# Fitting a minibinder to a Kitasatospora DsbA family protein

The binder covers a highly charged surface of its target, a DsbA family protein from Kitasatospora. A loop rich in basic residues lies beside helices bearing acidic side chains and some hydrophobic patches. The 93-residue minibinder faces this surface with its third and fourth helices.

Target sequence: MTTEASLPRLELWCELQCPDCRTSLDDVRALRERYGDALTIEFRHFPLERHKHAYEAAEAAEEAFAQGQGWPFVEAVLARTEELAERGQELLIEVAAGLGLDTEEIELALVDGRHTLIVDADQAEGKAIGVTGTPTYVVAGQRLDGGQSQEGLRERIVALLEA

Starting binder: SRERAFRLADVMEAALSEPPFEKLREHGEEFASAVRSLLEALESGRASPEELKERFRAVVATKRRLRDHVIDQGDDESAEVVFELILAIHVSL

The predicted pose of the binder on its target:
Amino acid sequence: MTTEASLPRLELWCELQCPDCRTSLDDVRALRERYGDALTIEFRHFPLERHKHAYEAAEAAEEAFAQGQGWPFVEAVLARTEELAERGQELLIEVAAGLGLDTEEIELALVDGRHTLIVDADQAEGKAIGVTGTPTYVVAGQRLDGGQSQEGLRERIVALLEA
Amino acid sequence: SRERAFRLADVMEAALSEPPFEKLREHGEEFASAVRSLLEALESGRASPEELKERFRAVVATKRRLRDHVIDQGDDESAEVVFELILAIHVSL
């Protein structure tokens, strides 16, 4: 008999130039409120290749995670995703500054490539498990596509978490 | 593997010299050259950490320029091929 009583990890495959990823934040917040520390929600990079600034936004997000404010950074950039599409790095630095992050380290991360291998590894893994768009949730071995419709998605995630 | 990365850099350079990719040739050559330069330094076993960092920065910069140019061209099929090659090279490093 298994005696493990932990929730599966929830992965959100996401990129910051994607407006649908902005709407998924409501589900992320609700799931955190429901499960608290029992649920780990992991941000997985999947920059859509046609979005010009999605890749550098992923690099900046990884640095924000390293500085301990990854989710606030992700949320702030997604709230301004149209500005990201137009302003690129300028927006990323502005958001980082507003959160009190070390913006010199963000700028260095975008130049020295310290996070590119992590971002590329995520993207390759996402492709290998069948992720084709964002947002996509992965939980309990199941991939749930959110890019076309998010109706009923939170309920399915809850069902898989509690199965 | 390093051997795979060397081969993929050669494949990219050759592919981007031919239609329909020839407008990407110079950017592809820059990226492939930066990748080979880094790989040669790694293979030598004698490159300083600073030298490796500088060569890696060149890979990052040339990758970004190639990626931006591919996006600006707007040809979805060409872009997919180039992005897959870029990704394959990078994960092989």
């Amino acid at each position: 008999m298994t005696t493990e009583a932990s929730l599966p990890r929830l992965e959100l495959w996401c990129e910051l130039q994607c407006p649908d990823c902005r709407t998924s934040l409501d589900d992320v917040r609700a799931l955190r409120e429901r499960y608290g520390d029992a649920l780990t929600i992991e941000f997985r990079h999947f920059p859509l290749e046609r979005h010009k600034h999605a890749y550098e936004a992923a690099e900046a997000a990884e640095e924000a995670f390293a500085q301990g404010q990854g989710w606030p950074f992700v949320e702030a950039v997604l709230a301004r995703t149209e500005e990201l599409a137009e302003r690129g790095q300028e927006l990323l630095i502005e958001v980082a500054a507003g959160l009190g992050l070390d913006t010199e380290e963000i700028e260095l991360a975008l130049v020295d490539g310290r996070h590119t291998l992590i971002v590329d590894a995520d993207q390759a893994e996402g492709k290998a498990i069948g992720v084709t768009g964002t947002p996509t949730y992965v939980v309990a071995g199941q991939r749930l596509d959110g890019g076309q419709s998010q109706e009923g998605l939170r309920e399915r995630i809850v069902a898989l978490l509690e199965a | 593997s390093r051997e795979r990365a060397f081969r993929l850099a050669d494949v990219m350079e050759a592919a981007l010299s031919e239609p329909p990719f020839e407008k990407l040739r110079e950017h592809g050559e820059e990226f492939a050259s930066a990748v080979r330069s880094l790989l040669e330094a790694l293979e030598s076993g004698r490159a300083s950490p600073e030298e490796l960092k500088e060569r890696f920065r060149a890979v990052v910069a040339t990758k970004r320029r190639l990626r931006d140019h591919v996006i600006d061209q707007g040809d979805d099929e060409s872009a997919e091929v180039v992005f897959e090659l870029i990704l394959a090279i990078h994960v092989s490093l």

All structures and binding effects described here are computed, and none has been measured. Each variant is built on and compared with the reference, the best design up to that point.

## 1. D72G

The modelled interface deteriorates sharply. Binder Asp72, on helix 3, forms a salt bridge with target Lys52, and with glycine the binder has no reliable placement. Losing the charge probably matters, and glycine may also loosen the helix.

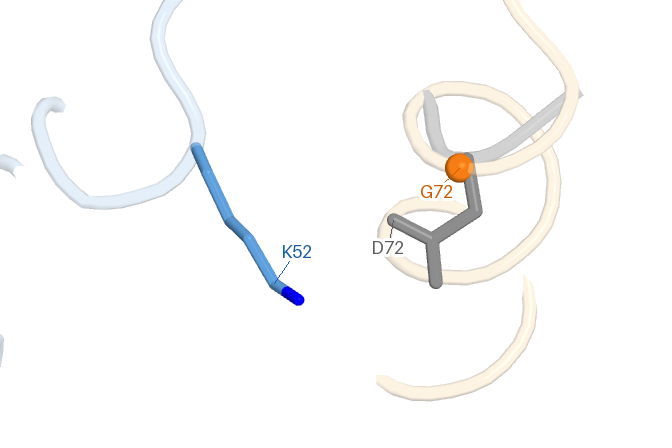
D72G overlaid on the reference pose near target Lys52, with the old side chain gray, the new one orange and target residues blue. Only one of the repeated predictions is pictured each time, with dashes for its possible hydrogen bonds; the text counts only contacts that most of the models share.

## 2. R67L

This variant scores far below the reference. Arg67, on binder helix 3, hydrogen-bonds to the backbone of target Lys52. Leucine's side chain cannot donate that bond, which may be why no convincing pose emerges.

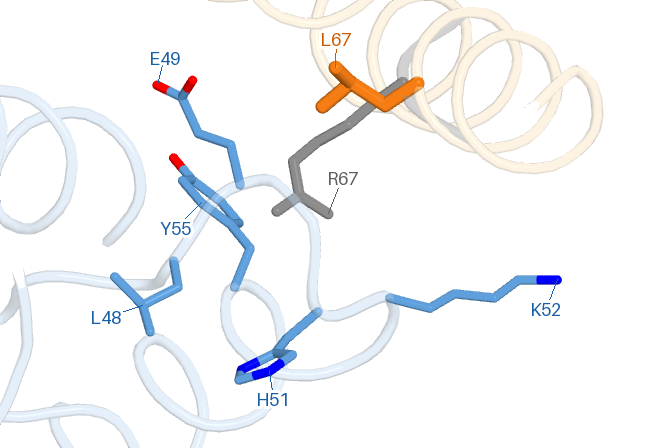
R67L overlaid on the reference pose, with target Glu49, His51, Lys52 and Tyr55.

## 3. D72V

Valine is predicted to be harmful. Like glycine, it offers target Lys52 no charged partner, and the pose is again uncertain. Together, these replacements suggest a preference for an acid here.

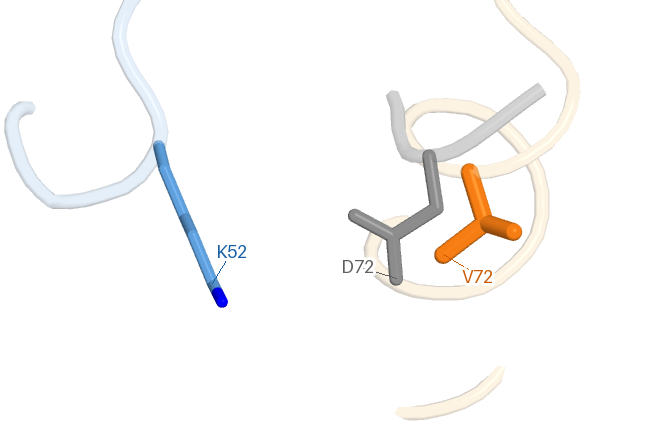
D72V beside target Lys52.

## 4. F83R

Predicted affinity decreases steeply. Phe83, on binder helix 4, rests against target Glu49. Arginine might seem a natural partner for that acid, but it yields no dependable pose, perhaps because the ring's packing is lost or target Arg50 repels it.

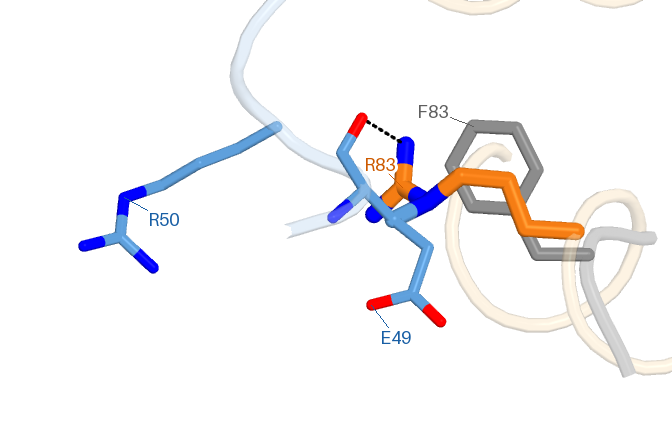
F83R with target Glu49 and Arg50.

## 5. D68Y

The modelled interface improves, and this variant becomes the reference. Asp68, on binder helix 3, only grazes target Lys52. Tyrosine lies against both Lys52 and target Glu56 and hydrogen-bonds to the latter. A ring with a polar tip seems well suited to long, charged neighbours.

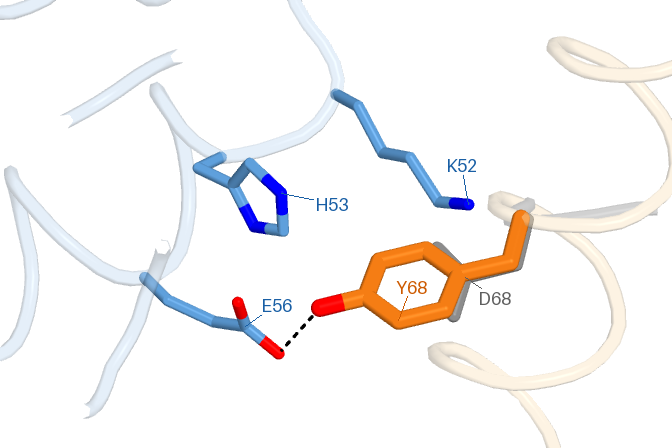
D68Y with target Lys52, His53 and Glu56.

## 6. F83W

Tryptophan underperforms in silico. It leans on target Glu49 just as phenylalanine does, and binder Glu84 gains packing against target Lys127. These contacts do not explain the decline.

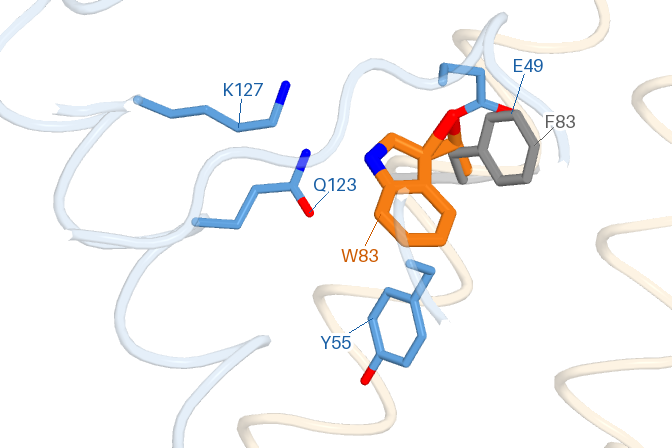
F83W with target Glu49, Tyr55, Gln123 and Lys127.

## 7. I71R

The variant falls far below the reference in silico. Ile71, on binder helix 3, sits against target Lys52, whereas arginine hardly reaches Lys52 or Glu49. Despite gains elsewhere, binder Arg64 loses its salt bridge to target Glu56, and binder Tyr68 stops packing there. A compact hydrophobic group probably fits the lysine's carbon chain better.

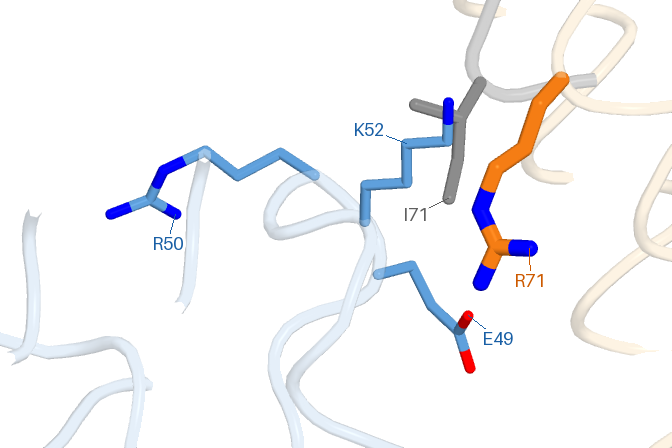
I71R with target Glu49, Arg50 and Lys52.

## 8. K63Y

This replacement is predicted to be very harmful. Lys63, on binder helix 3, packs against and hydrogen-bonds to target Tyr55, and forms a salt bridge with target Asp120. Tyrosine instead meets target Thr116, Leu117 and Asp120, hydrogen-bonding to the last, and the binder adopts a different pose. The positive charge may help hold the original arrangement.

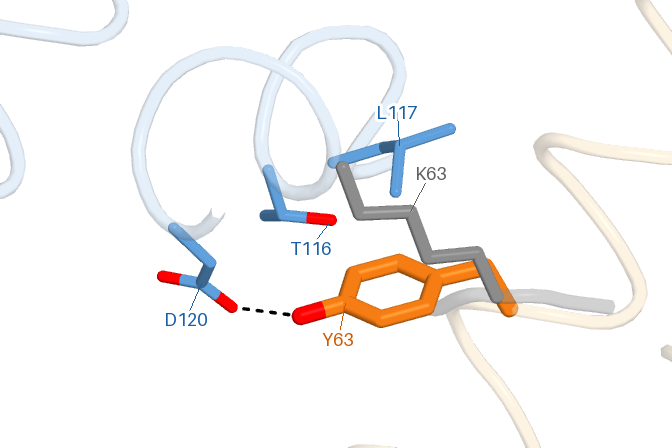
K63Y with target Thr116, Leu117 and Asp120, the old binder overlaid on the new pose.

## 9. R67Y/I71D

The pair scores far below the reference. Binder Arg67 and Ile71 lie against target Tyr55 and Lys52, respectively, and without them the complex cannot be placed with confidence. Either replacement could be responsible, since both positions have already proved sensitive.

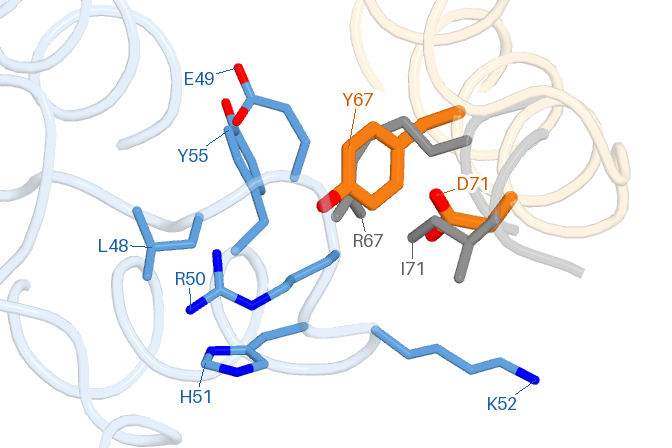
R67Y/I71D with target residues Leu48 through Lys52 and Tyr55.

## 10. D72E/G74A

Predicted affinity increases, and both replacements enter the reference. Binder Glu72 keeps the salt bridge to target Lys52. In a binder loop, Ala74 brushes target Arg50, where glycine has no steady contact, and binder Ile71 now packs on Arg50 too. The longer acid or a stiffer loop could help, but their effects cannot be separated.

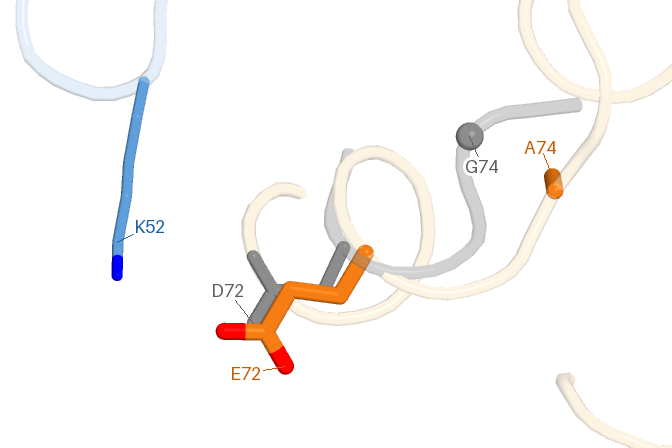
D72E/G74A with target Lys52.

## 11. I71A/F83A

The modelled interface deteriorates markedly. Binder Ala71 still touches target Arg50 and Lys52, and Ala83 still touches target Glu49. However, binder Arg67 loses its bonds to target Lys52 and Glu56, and Tyr68 loses its hydrogen bond to Glu56. Smaller side chains may support this network poorly, though neither replacement can be singled out.

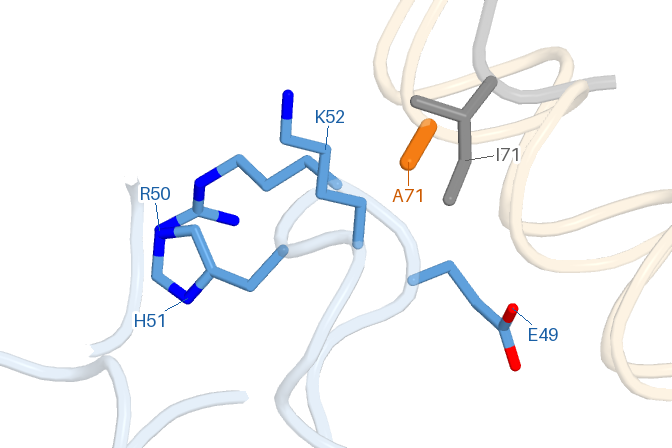
I71A, from the I71A/F83A variant, with target Glu49, Arg50, His51 and Lys52.

## 12. F56Y/I71R

This combination underperforms badly in silico. On binder helix 3, Phe56 rests on target Gly113, while Tyr56 hydrogen-bonds to target Thr116 and packs on Leu117. Binder Arg71 forms a salt bridge with target Glu49 but gives up isoleucine's contact with Arg50, and binder Arg64 again loses target Glu56. I71R alone is already damaging in the predictions, so the effect of F56Y remains unclear.

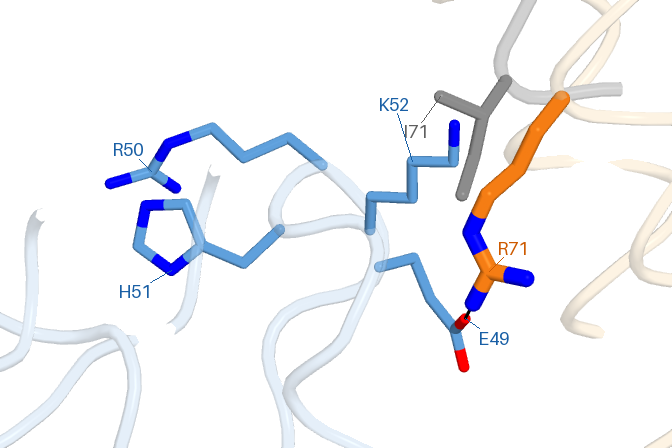
I71R, from the F56Y/I71R variant, with target Glu49, Arg50, His51 and Lys52.

## 13. Y68D

Restoring aspartate decreases predicted affinity. Binder Tyr68's contacts with target Lys52 and Glu56 vanish, and Asp68 makes no lasting ones. Binder Arg67 also loses its bond to the Lys52 backbone. The reversal supports the value of tyrosine in this newer background too.

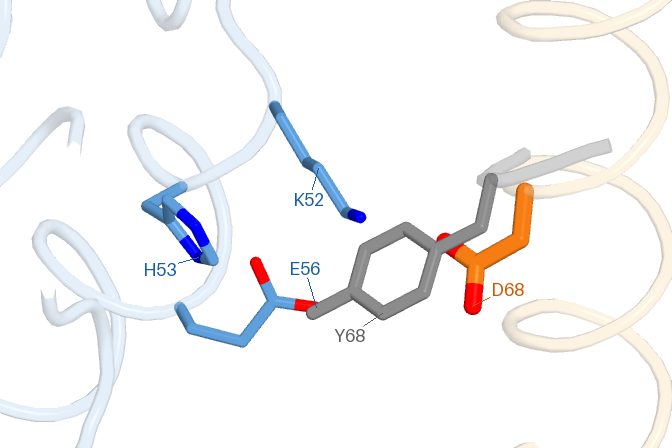
Y68D with target Lys52, His53 and Glu56.

## 14. R57K

Lysine is predicted to be harmless but no real gain, so the reference keeps arginine. On binder helix 3, both side chains pack against target Asp112, and lysine adds Val111. Binder Arg67 and Ile71 lose some contact with the target loop, with little overall effect.

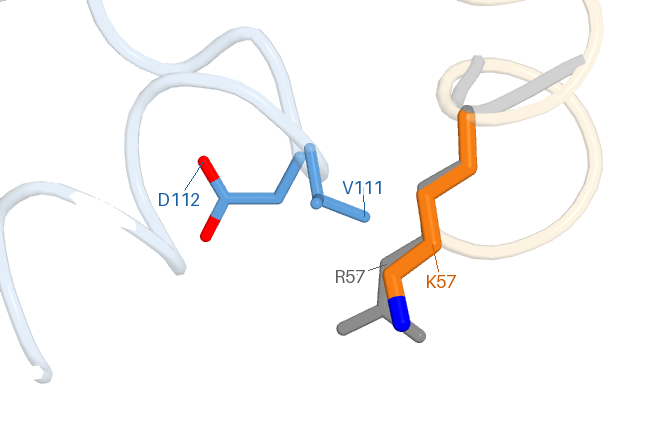
R57K with target Val111 and Asp112.

## 15. K63R

Arginine scores above the reference and is carried forward. It keeps lysine's packing on target Tyr55 and salt bridge to Asp120, and trades the Tyr55 hydrogen bond for a salt bridge to target Glu59. Binder Arg67 gains bonds to the backbone of target Glu49 and His51 while losing Glu56. Arginine's broader charged group plausibly suits this acidic site.

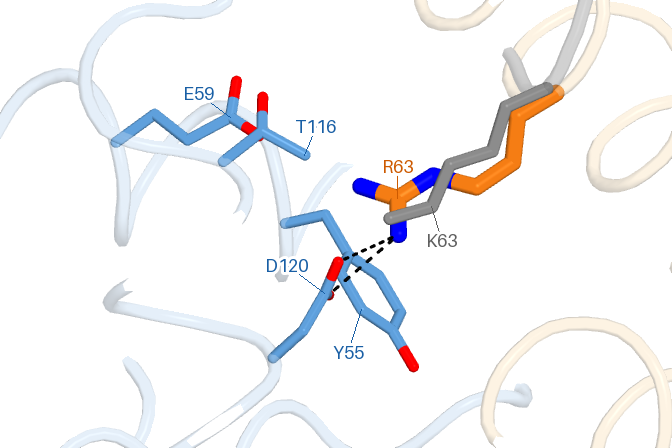
K63R with target Tyr55, Glu59, Thr116 and Asp120.

## 16. D76M

The modelled interface deteriorates. Asp76, on binder helix 4, forms a salt bridge with target Arg50, whereas methionine merely lies against it. Binder Phe56 also loses target Thr116 and Leu117. Packing apparently cannot substitute for charge pairing here.

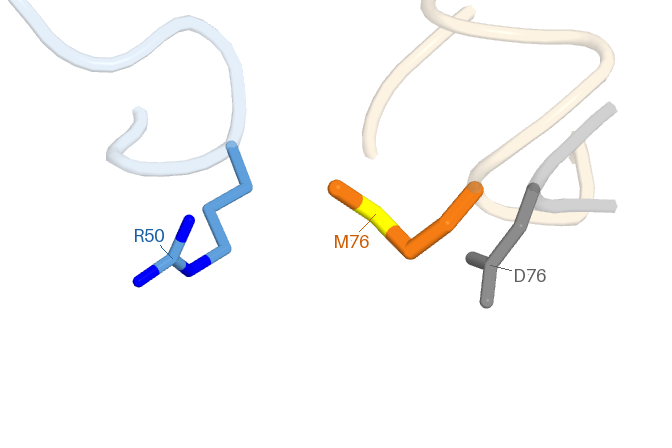
D76M beside target Arg50.

## 17. H90W

Predicted affinity drops sharply. His90, on binder helix 4, packs against and hydrogen-bonds to target Asp120. Tryptophan does both and also covers target Thr116 and Leu117, but binder Phe56 loses those same residues, and Arg63 loses target Glu59. The bulky ring may crowd out its neighbours.

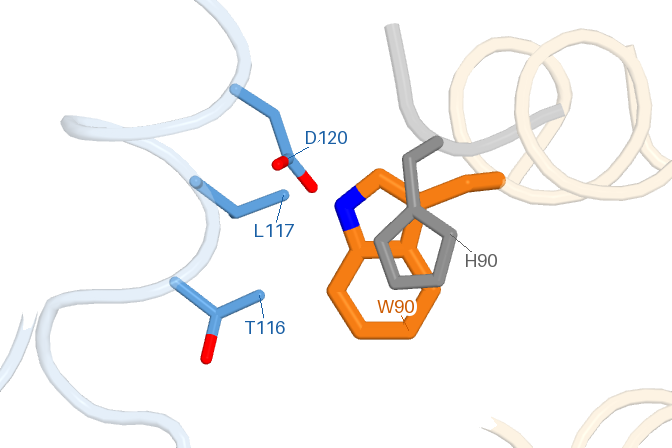
H90W with target Thr116, Leu117 and Asp120.

## 18. H90M

Methionine outperforms the reference in silico and is adopted. It packs on target Asp120 without histidine's hydrogen bond, and binder Val91 regains contact there. Binder Arg63 exchanges its Glu59 salt bridge for a hydrogen bond to target Tyr55, while Phe56 keeps its contacts. A slim, flexible side chain seems to fit better than either ring.

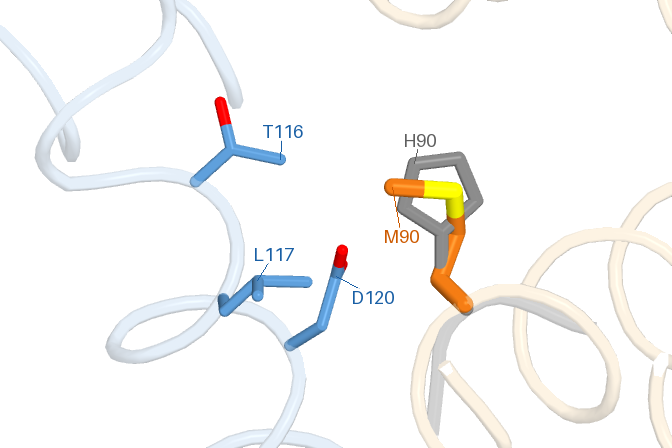
H90M with target Thr116, Leu117 and Asp120.

## What this target wants

The best design carries K63R/D68Y/D72E/G74A/H90M. It scores far above the starting binder, with a confidently predicted interface.

Final binder: SRERAFRLADVMEAALSEPPFEKLREHGEEFASAVRSLLEALESGRASPEELKERFRAVVATRRRLRYHVIEQADDESAEVVFELILAIMVSL

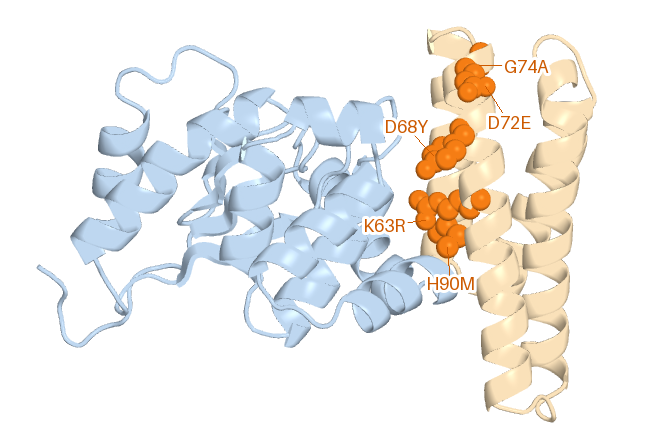
The final complex, with the target pale blue, the binder pale orange and side chains that differ from the start as orange spheres.

Around the target loop from Glu49 to Lys52, the predictions favor arginine at binder position 67 for backbone hydrogen bonding, with isoleucine at 71 and phenylalanine at 83 for packing. They favor aspartate at 76, opposite target Arg50, and an acid at 72, although Glu72's salt bridge to Lys52 is not evident in the final model.

Along the target helices, they favor binder Arg63 against Tyr55 and Asp120, Tyr68 against Glu56, and Met90 against Asp120. Arginine and lysine serve about equally at 57. Binder Arg64 pairs with target Glu56 and Glu59, while Phe56, Val60, Leu87 and Val91 supply further packing, though none of these is tested alone.

The predictions argue against removing the charges at 63, 67, 72 or 76, placing arginine at 71 or 83, and using tryptophan at 83 or 90. Extra contacts are a poor bargain when they come at the expense of neighbouring side chains.